The target is a nucleotidyltransferase domain-containing protein from a Spirochaetota bacterium.

Target sequence: MTTLSSEIKSIRDIIIDEYQPEKIILFGSWSAGTARSDSDIDLMVISDKEQSLPRYKRGLDLRIKLSRISVPKDILFYTSGELNQKDVSKYSLIYKVLSEGKVLYDRKG

Starting binder: NLDKIFDPDIVKAKAIIAQQLIDAVKAGKLTKRMLKDYKKSIRSVLREALPPGEDLEEVIRIFLKRLGKEVPKEDRKIFKRIRRKIMALNQ

Structure prediction before any mutation:
Amino acid sequence: MTTLSSEIKSIRDIIIDEYQPEKIILFGSWSAGTARSDSDIDLMVISDKEQSLPRYKRGLDLRIKLSRISVPKDILFYTSGELNQKDVSKYSLIYKVLSEGKVLYDRKG
Amino acid sequence: NLDKIFDPDIVKAKAIIAQQLIDAVKAGKLTKRMLKDYKKSIRSVLREALPPGEDLEEVIRIFLKRLGKEVPKEDRKIFKRIRRKIMALNQ
């Protein structure tokens, strides 16, 4: 993948506007360059905003807003600390995101 | 344990999105993409709420049946059709 699709850009911009995250990281097939036109979009949103909630409860209002963009997508909400865990298995999702992910947005440049 | 997936906030959020799908059926605008997106969003929540190794397809089925009780009575037949379409998807 050499060009960010218009749907990915729209999703990114809504996340920025509505959630003000620290980072947004694209992973999976779109990041690996194996995506087909019907491939799912996989995103990890990095923010400490909802750190008191378990991951599965984070971003509920944002998910409702994003549901109007019908492209199939998986959006995960992690804190910076969760992303930067030590001793991460090479088979884990975090390792894959850190090693293969493409940063779509970083608040600090 | 399935108690996490029936958290009221999660159920409420997914019911709001289910209403969008119901409205799309009524307007003749429901698409396969919308169904795939909804199924994937549920799978993502369940995967994070449950330990590894759970049969996610069966848990999705259970979740959607339970969610049907949150849909207004007049729309439950429409939602049952949506549920069947979701579970018939090849993913």
């Amino acid at each position: 993948m050499t060009t960010l699709s218009s749907e990915i850009k729209s999703i990114r911009d809504i996340i920025i506007d509505e959630y003000q995250p620290e980072k947004i990281i694209l992973f999976g097939s779109w990041s690996a360059g194996t995506a087909r036109s019907d491939s799912d979009i996989d995103l990890m949103v990095i923010s400490d905003k909802e750190q008191s909630l378990p991951r599965y409860k984070r971003g509920l209002d944002l998910r409702i807003k994003l549901s109007r963009i019908s492209v199939p997508k998986d959006i995960l909400f992690y804190t910076s600390g969760e992303l930067n865990q030590k001793d991460v298995s090479k088979y884990s999702l975090i390792y894959k995101v850190l090693s293969e992910g493409k940063v779509l947005y970083d608040r600090k440049g | 344990n399935l108690d996490k997936i029936f958290d009221p906030d999660i159920v409420k959020a997914k019911a709001i999105i289910a209403q969008q799908l119901i409205d799309a059926v009524k307007a003749g605008k429901l698409t396969k993409r919308m169904l795939k997106d909804y199924k994937k969003s549920i799978r993502s929540v369940l995967r994070e709420a449950l330990p590894p190794g759970e049969d996610l397809e069966e848990v999705i089925r259970i979740f959607l049946k339970r969610l049907g009780k949150e849909v207004p009575k007049e729309d439950r037949k429409i939602f049952k059709r949506i549920r069947r379409k979701i579970m018939a998807l090849n993913q």

All structures and binding outcomes here are computed, not measured.

What does Lys40Asp do to the starting binder? Its Lys40 forms salt bridges with target Asp40 and Asp42 and lies against Pro72, Lys73 and Asp74.

Result: Predicted binding is much weaker, and the model cannot place the binder reliably. This design may struggle with such a short, acidic side chain facing the target's aspartates.

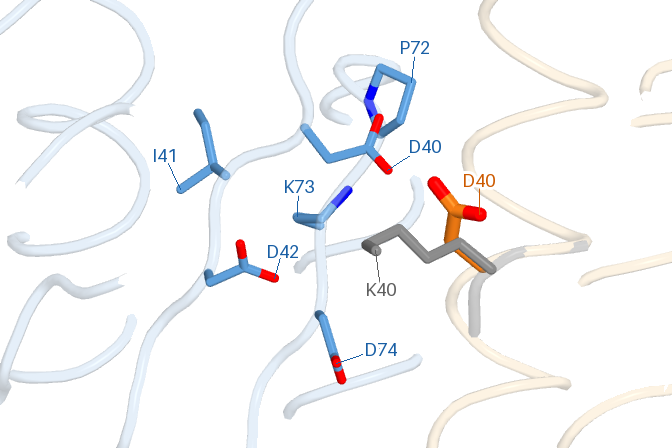
Lys40Asp overlaid on the starting pose near target Asp40, Asp42 and Asp74, with the old side chain gray, the new one orange and target residues blue. Only one of the repeated predictions is pictured each time, with dashes for its possible hydrogen bonds; some don't hold up in repeat predictions, and the text doesn't count them.

How does Ile17Ser/Ser44Tyr fare? Ile17 rests on target Ile64 and Ser67, while Ser44 hydrogen-bonds to target Asp74.

Result: The variant is far less likely to bind, by the model, and has no dependable pose. Lost hydrophobic contact or crowding by tyrosine could each be responsible.

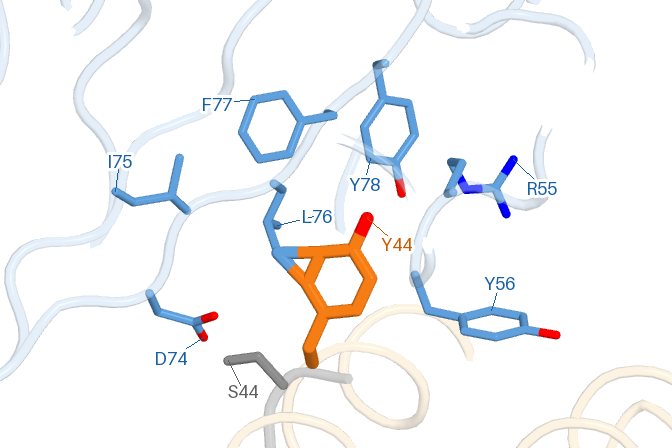
Ser44Tyr with target Asp74, Ile75 and Leu76.

What about Asp37Asn? Asp37, in the binder's third helix, lies along target Ser70 through Lys73, making both a salt bridge and a backbone hydrogen bond with Lys73.

Result: Predicted binding is stronger, and this becomes the baseline. Asn37 hydrogen-bonds to Lys73 and its backbone, and also to the backbone of target Ile69. Unlike a carboxylate, an amide can donate hydrogen bonds as well as accept them, which probably suits this loop.

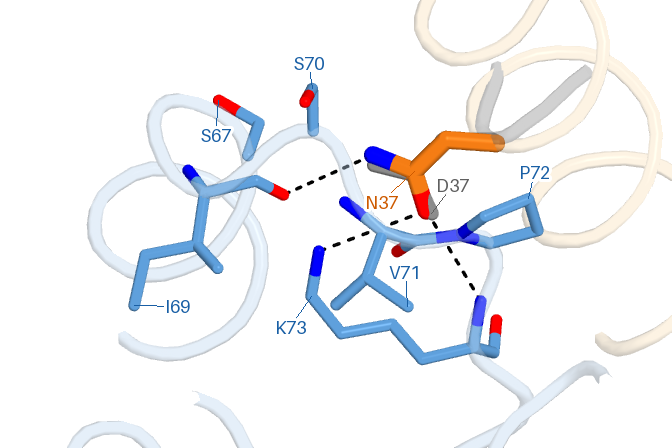
Asp37Asn beside target Ile69 through Lys73.

What happens with Lys4Val/Glu48Trp? Both original residues touch target Tyr56, and Glu48 also pairs with target Arg55.

Result: The pair is predicted to weaken binding. Val4 still meets Tyr56, but Trp48 only grazes target Arg55 and Tyr78. A salt bridge goes with little packing in return, though either replacement could carry the cost.

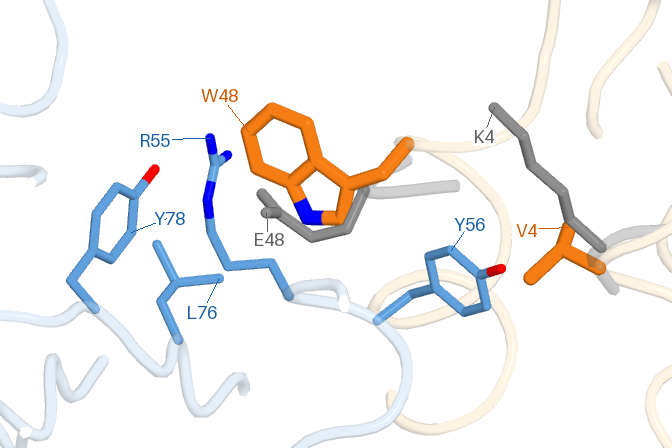
Lys4Val/Glu48Trp with target Arg55, Tyr56 and Tyr78.

And Arg33Tyr/Glu48Gln? Arg33 forms a salt bridge with target Glu7 and touches Val71, while Glu48 has its own bridge to target Arg55.

Result: The complex is predicted to be greatly destabilized. Tyr33 sits against target Ser70, and Gln48 against Tyr56 and Leu76. Both bridges disappear, as does binder Asn37's bond to the Lys73 backbone, and the losses plausibly add up.

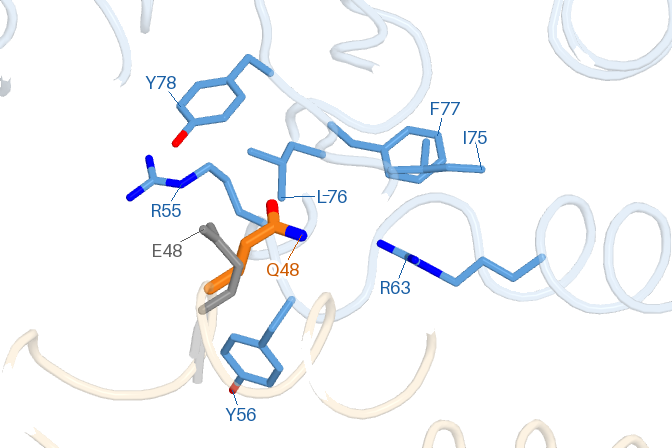
Glu48Gln with target Arg55, Tyr56 and Leu76.

How does Lys36Arg/Asn37Asp compare? Lys36 leans on target Pro72, and Asn37 bonds to target Ile69 and Lys73.

Result: Predicted binding is far weaker, with no trustworthy pose. The starting design has a defined interface with Asp37, so the bulkier head of Arg36 may add to the cost of reverting.

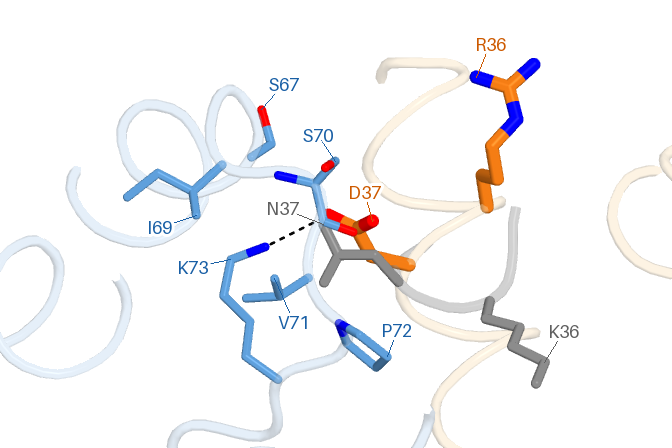
Lys36Arg/Asn37Asp near target Ile69, Pro72 and Lys73.

What does Arg33Leu/Glu48Asp do? The original residues pair with target Glu7 and Arg55, respectively.

Result: By the model, binding is much less likely. Leu33 touches target Pro72, and Asp48 touches Arg55 and Tyr56, but neither forms a salt bridge. Binder Lys40 also loses its bridge to target Asp42. Leucine lacks the charge, and aspartate perhaps the reach, to keep the original pairings.

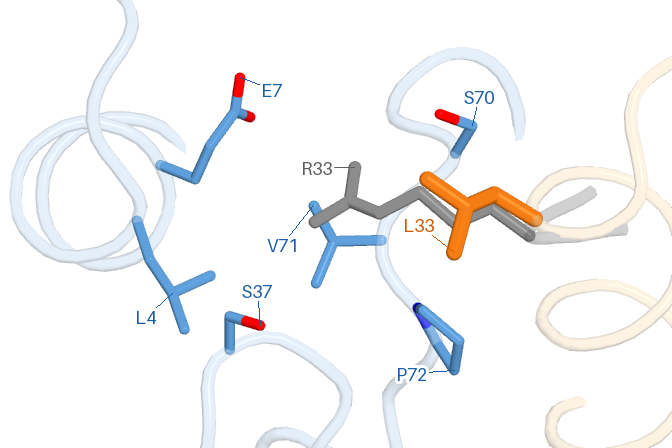
Arg33Leu with target Glu7, Val71 and Pro72.

What about Asn37Gln/Ser41Asn? Asn37 bonds to two target backbone sites, Ile69 and Lys73, whereas Ser41 only brushes Lys73.

Result: These replacements are predicted to destabilize the complex. Gln37 keeps the Lys73 bonds but loses target Ile69, Ser70 and Val71, and Asn41 scarcely reaches Arg63. The longer amide may fit the loop less well, though it is not tested alone.

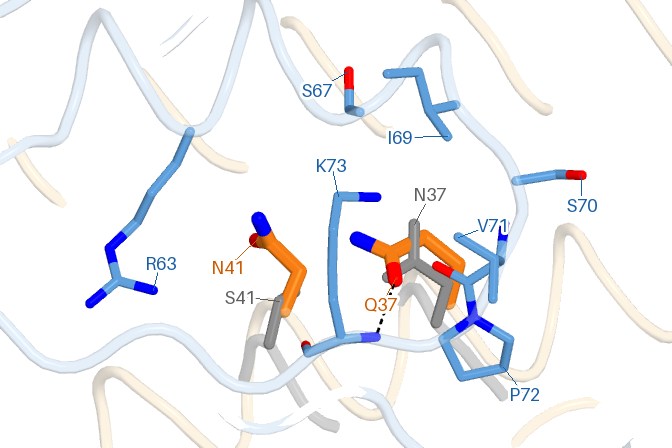
Asn37Gln/Ser41Asn with target Arg63 and Ile69 through Lys73.

How does Lys36Glu/Glu48Pro turn out? Lys36 contacts target Pro72, and Glu48 contacts target Arg55 and Tyr56.

Result: Predicted binding is drastically weaker, and no reliable pose emerges. Proline may disrupt the third helix, and the charge reversal at position 36 could also contribute.

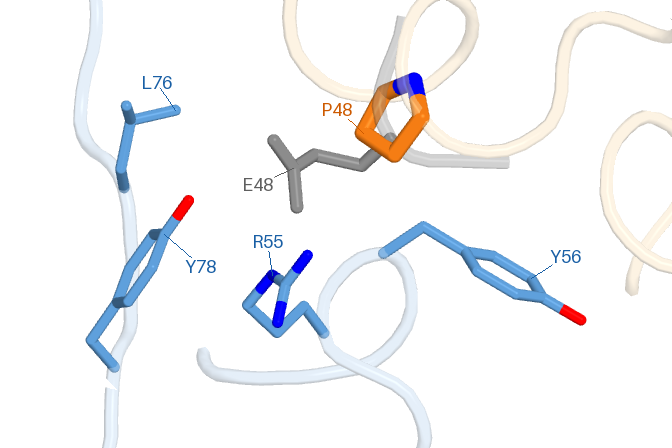
Glu48Pro overlaid on the baseline's pose near target Arg55 and Tyr56.

What is the effect of Ile10Trp? Ile10, in the second helix, nestles against target Tyr56 and Leu60.

Result: This variant is less likely to bind, by the model. Trp10 hardly touches either residue, and binder Asp9 loses its salt bridge to target Lys57. The large ring probably fits poorly where a compact side chain sat.

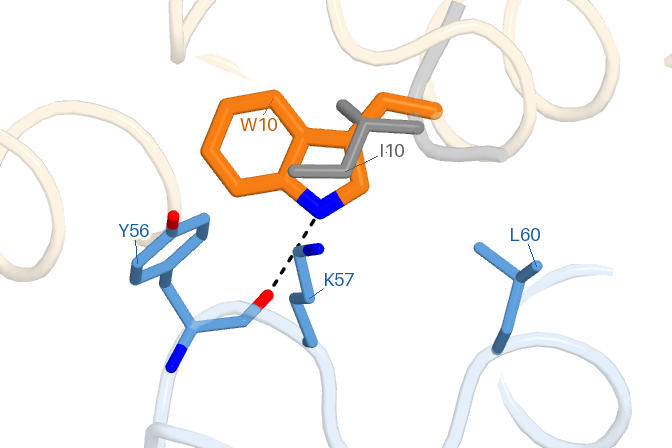
Ile10Trp with target Tyr56, Lys57 and Leu60.

And Lys12Arg/Lys14Phe? Lys12 has no lasting target contact, and Lys14 just skims target Arg63.

Result: The pair is predicted to strengthen binding and joins Asn37 in the baseline. Arg12 and Phe14 make no more contact than their predecessors. Elsewhere, binder Val45 gains target Tyr56 and Arg63, while binder Lys40 loses its bridge to Asp42. Removing a positive charge near Arg63 may help, but the contacts do not clearly explain the gain.

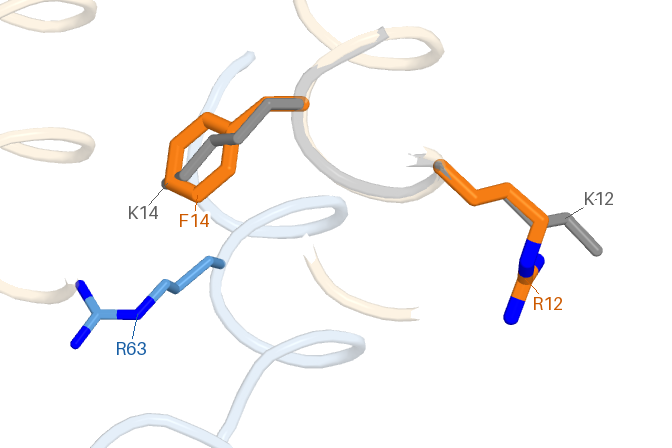
Lys12Arg/Lys14Phe with target Arg63.

What does Glu48Trp do by itself? Glu48 lies against target Arg55 and Tyr56, forming a salt bridge with the arginine.

Result: Predicted binding is about the same, so the baseline stands. Trp48 now settles against target Arg55, Tyr56 and Tyr78, perhaps offsetting the lost bridge. The earlier setback with Lys4Val may therefore reflect Val4 or the different baseline.

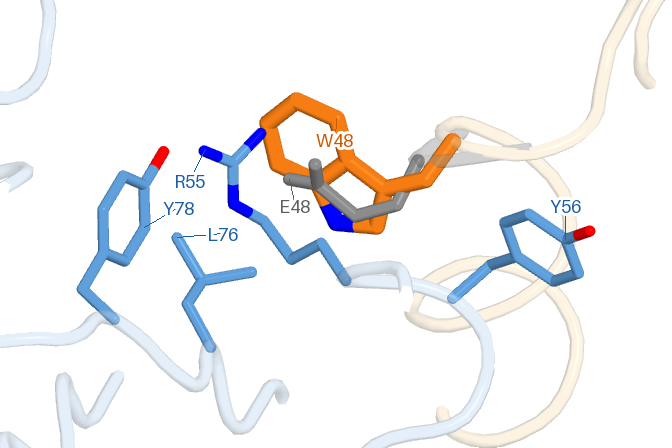
Glu48Trp with target Arg55, Tyr56 and Tyr78.

How does Arg47Gly fare? Arg47 forms a salt bridge with target Asp74.

Result: The variant is about as likely to bind, by the model, and is not kept. Gly47 makes no persistent contact, while binder Glu48 picks up target Leu76. The bridge appears dispensable.

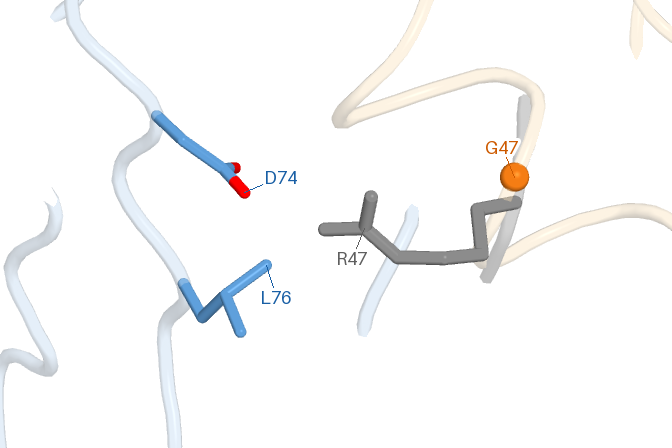
Arg47Gly with target Asp74 and Leu76.

What happens with Asn37Met/Ser41Phe? Asn37 hydrogen-bonds to target Ile69 and Lys73, and Ser41 is only lightly in touch with Arg63 and Lys73.

Result: Little changes in predicted binding, and the baseline stays. Met37 spreads over target Ser67 and Ser70 through Pro72, while Phe41 meets Arg63, Ser67, Lys73 and Ile75. Their combined packing seems to compensate for the lost hydrogen bonds.

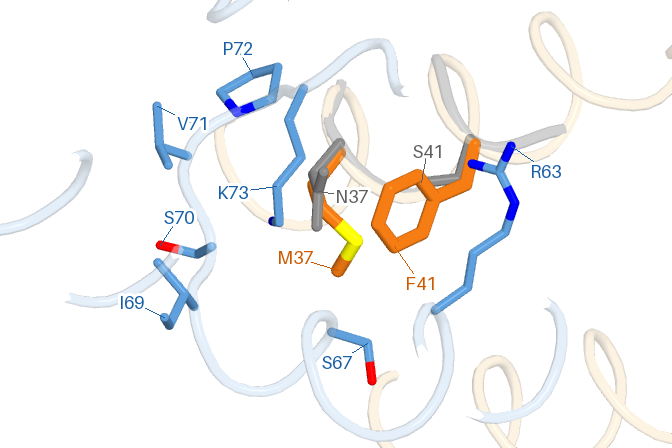
Asn37Met/Ser41Phe with target Arg63, Ser67 and Ser70 through Ile75.

What about Asp7Glu/Lys40Glu? Asp7 pairs with target Lys57, while binder Lys40 pairs with target Asp40 and touches Lys73 and Asp74.

Result: The complex is predicted to be about as stable, and neither replacement is adopted. Glu7 keeps the bridge and adds a hydrogen bond to target Tyr56. Binder Glu40 sits near the like charges of target Asp40 and Asp74, so charge alone cannot explain the Lys40Asp outcome. Glutamate's extra length, the new bond or the changed baseline may make the difference.

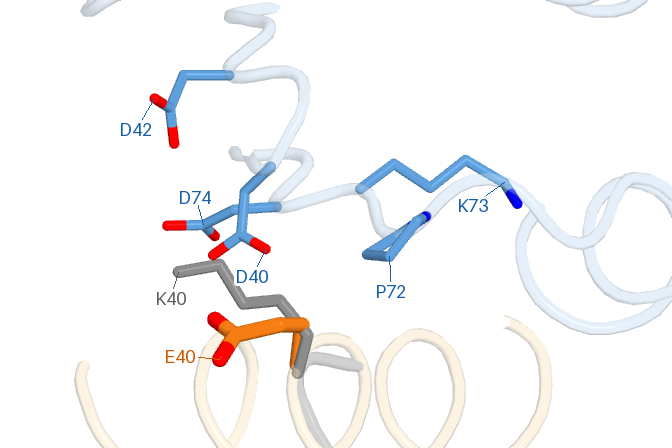
Lys40Glu with target Asp40, Asp42 and Asp74.

What does Ile17Met do? Ile17 sits against target Ile64 and Ser67.

Result: Predicted binding is essentially level, leaving the baseline in place. Met17 keeps both contacts and reaches target Arg63, while binder Asn37 loses its bond to Ile69. Either hydrophobic side chain seems to serve.

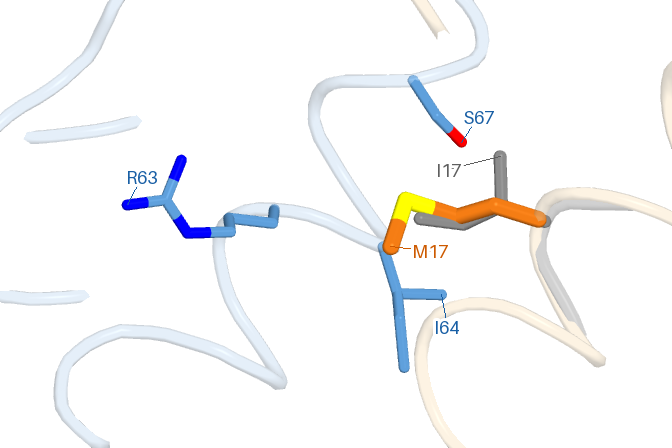
Ile17Met with target Arg63, Ile64 and Ser67.

How does Asp9Gln/Val45Ile compare? Asp9 forms a salt bridge with target Lys57, and Val45 touches target Tyr56 and Arg63.

Result: By the model, binding is about equally likely, and the baseline is retained. Gln9 hydrogen-bonds to Lys57 and Ile45 keeps valine's partners, so both probably do much the same jobs as before.

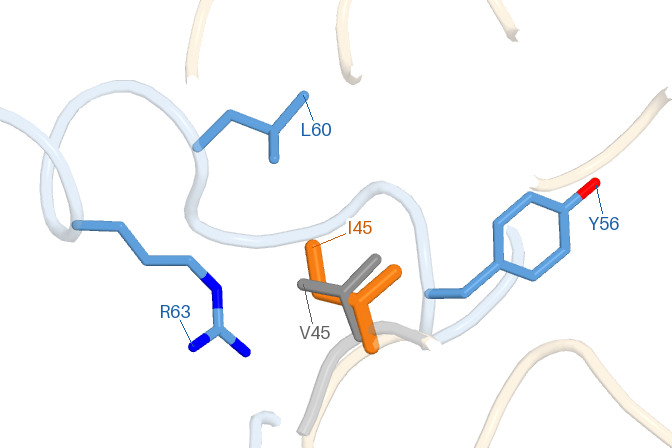
Val45Ile with target Tyr56, Leu60 and Arg63.

The best design overall carries Lys12Arg/Lys14Phe/Asp37Asn. Its predicted binding is much stronger than the starting binder's, and its interface is modelled with confidence.

Final binder: NLDKIFDPDIVRAFAIIAQQLIDAVKAGKLTKRMLKNYKKSIRSVLREALPPGEDLEEVIRIFLKRLGKEVPKEDRKIFKRIRRKIMALNQ

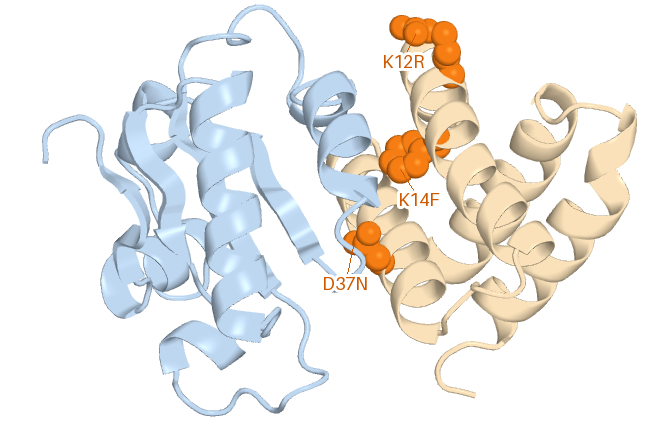
The final complex, with the target pale blue, the binder pale orange and the replaced side chains as orange spheres.

The predictions favor a binder that covers target Tyr56, Leu60 and Ile64 with small or medium hydrophobic side chains: Ile10, Ala13, Ile16, Ile or Met at 17, and Val or Ile at 45. Along target Ile69 through Lys73, they favor asparagine at binder position 37 for its backbone hydrogen bonds, although Met37 with Phe41 does comparably. Arg12 and Phe14 are favored as a pair despite little direct contact.

Around this core, the model supports keeping binder Arg33 opposite target Glu7, Lys36 against Pro72, and an acidic residue at 7 facing Lys57, though none is tested alone. Binder position 40 takes lysine, or glutamate alongside Glu7, position 48 takes glutamate or tryptophan, and Arg47 is optional. The predictions argue against tryptophan at 10, aspartate at 40 and giving up the salt bridges at 33 and 48 together. Proline at 48, serine at 17 and tyrosine at 44 are also suspect, but only on the evidence of paired replacements.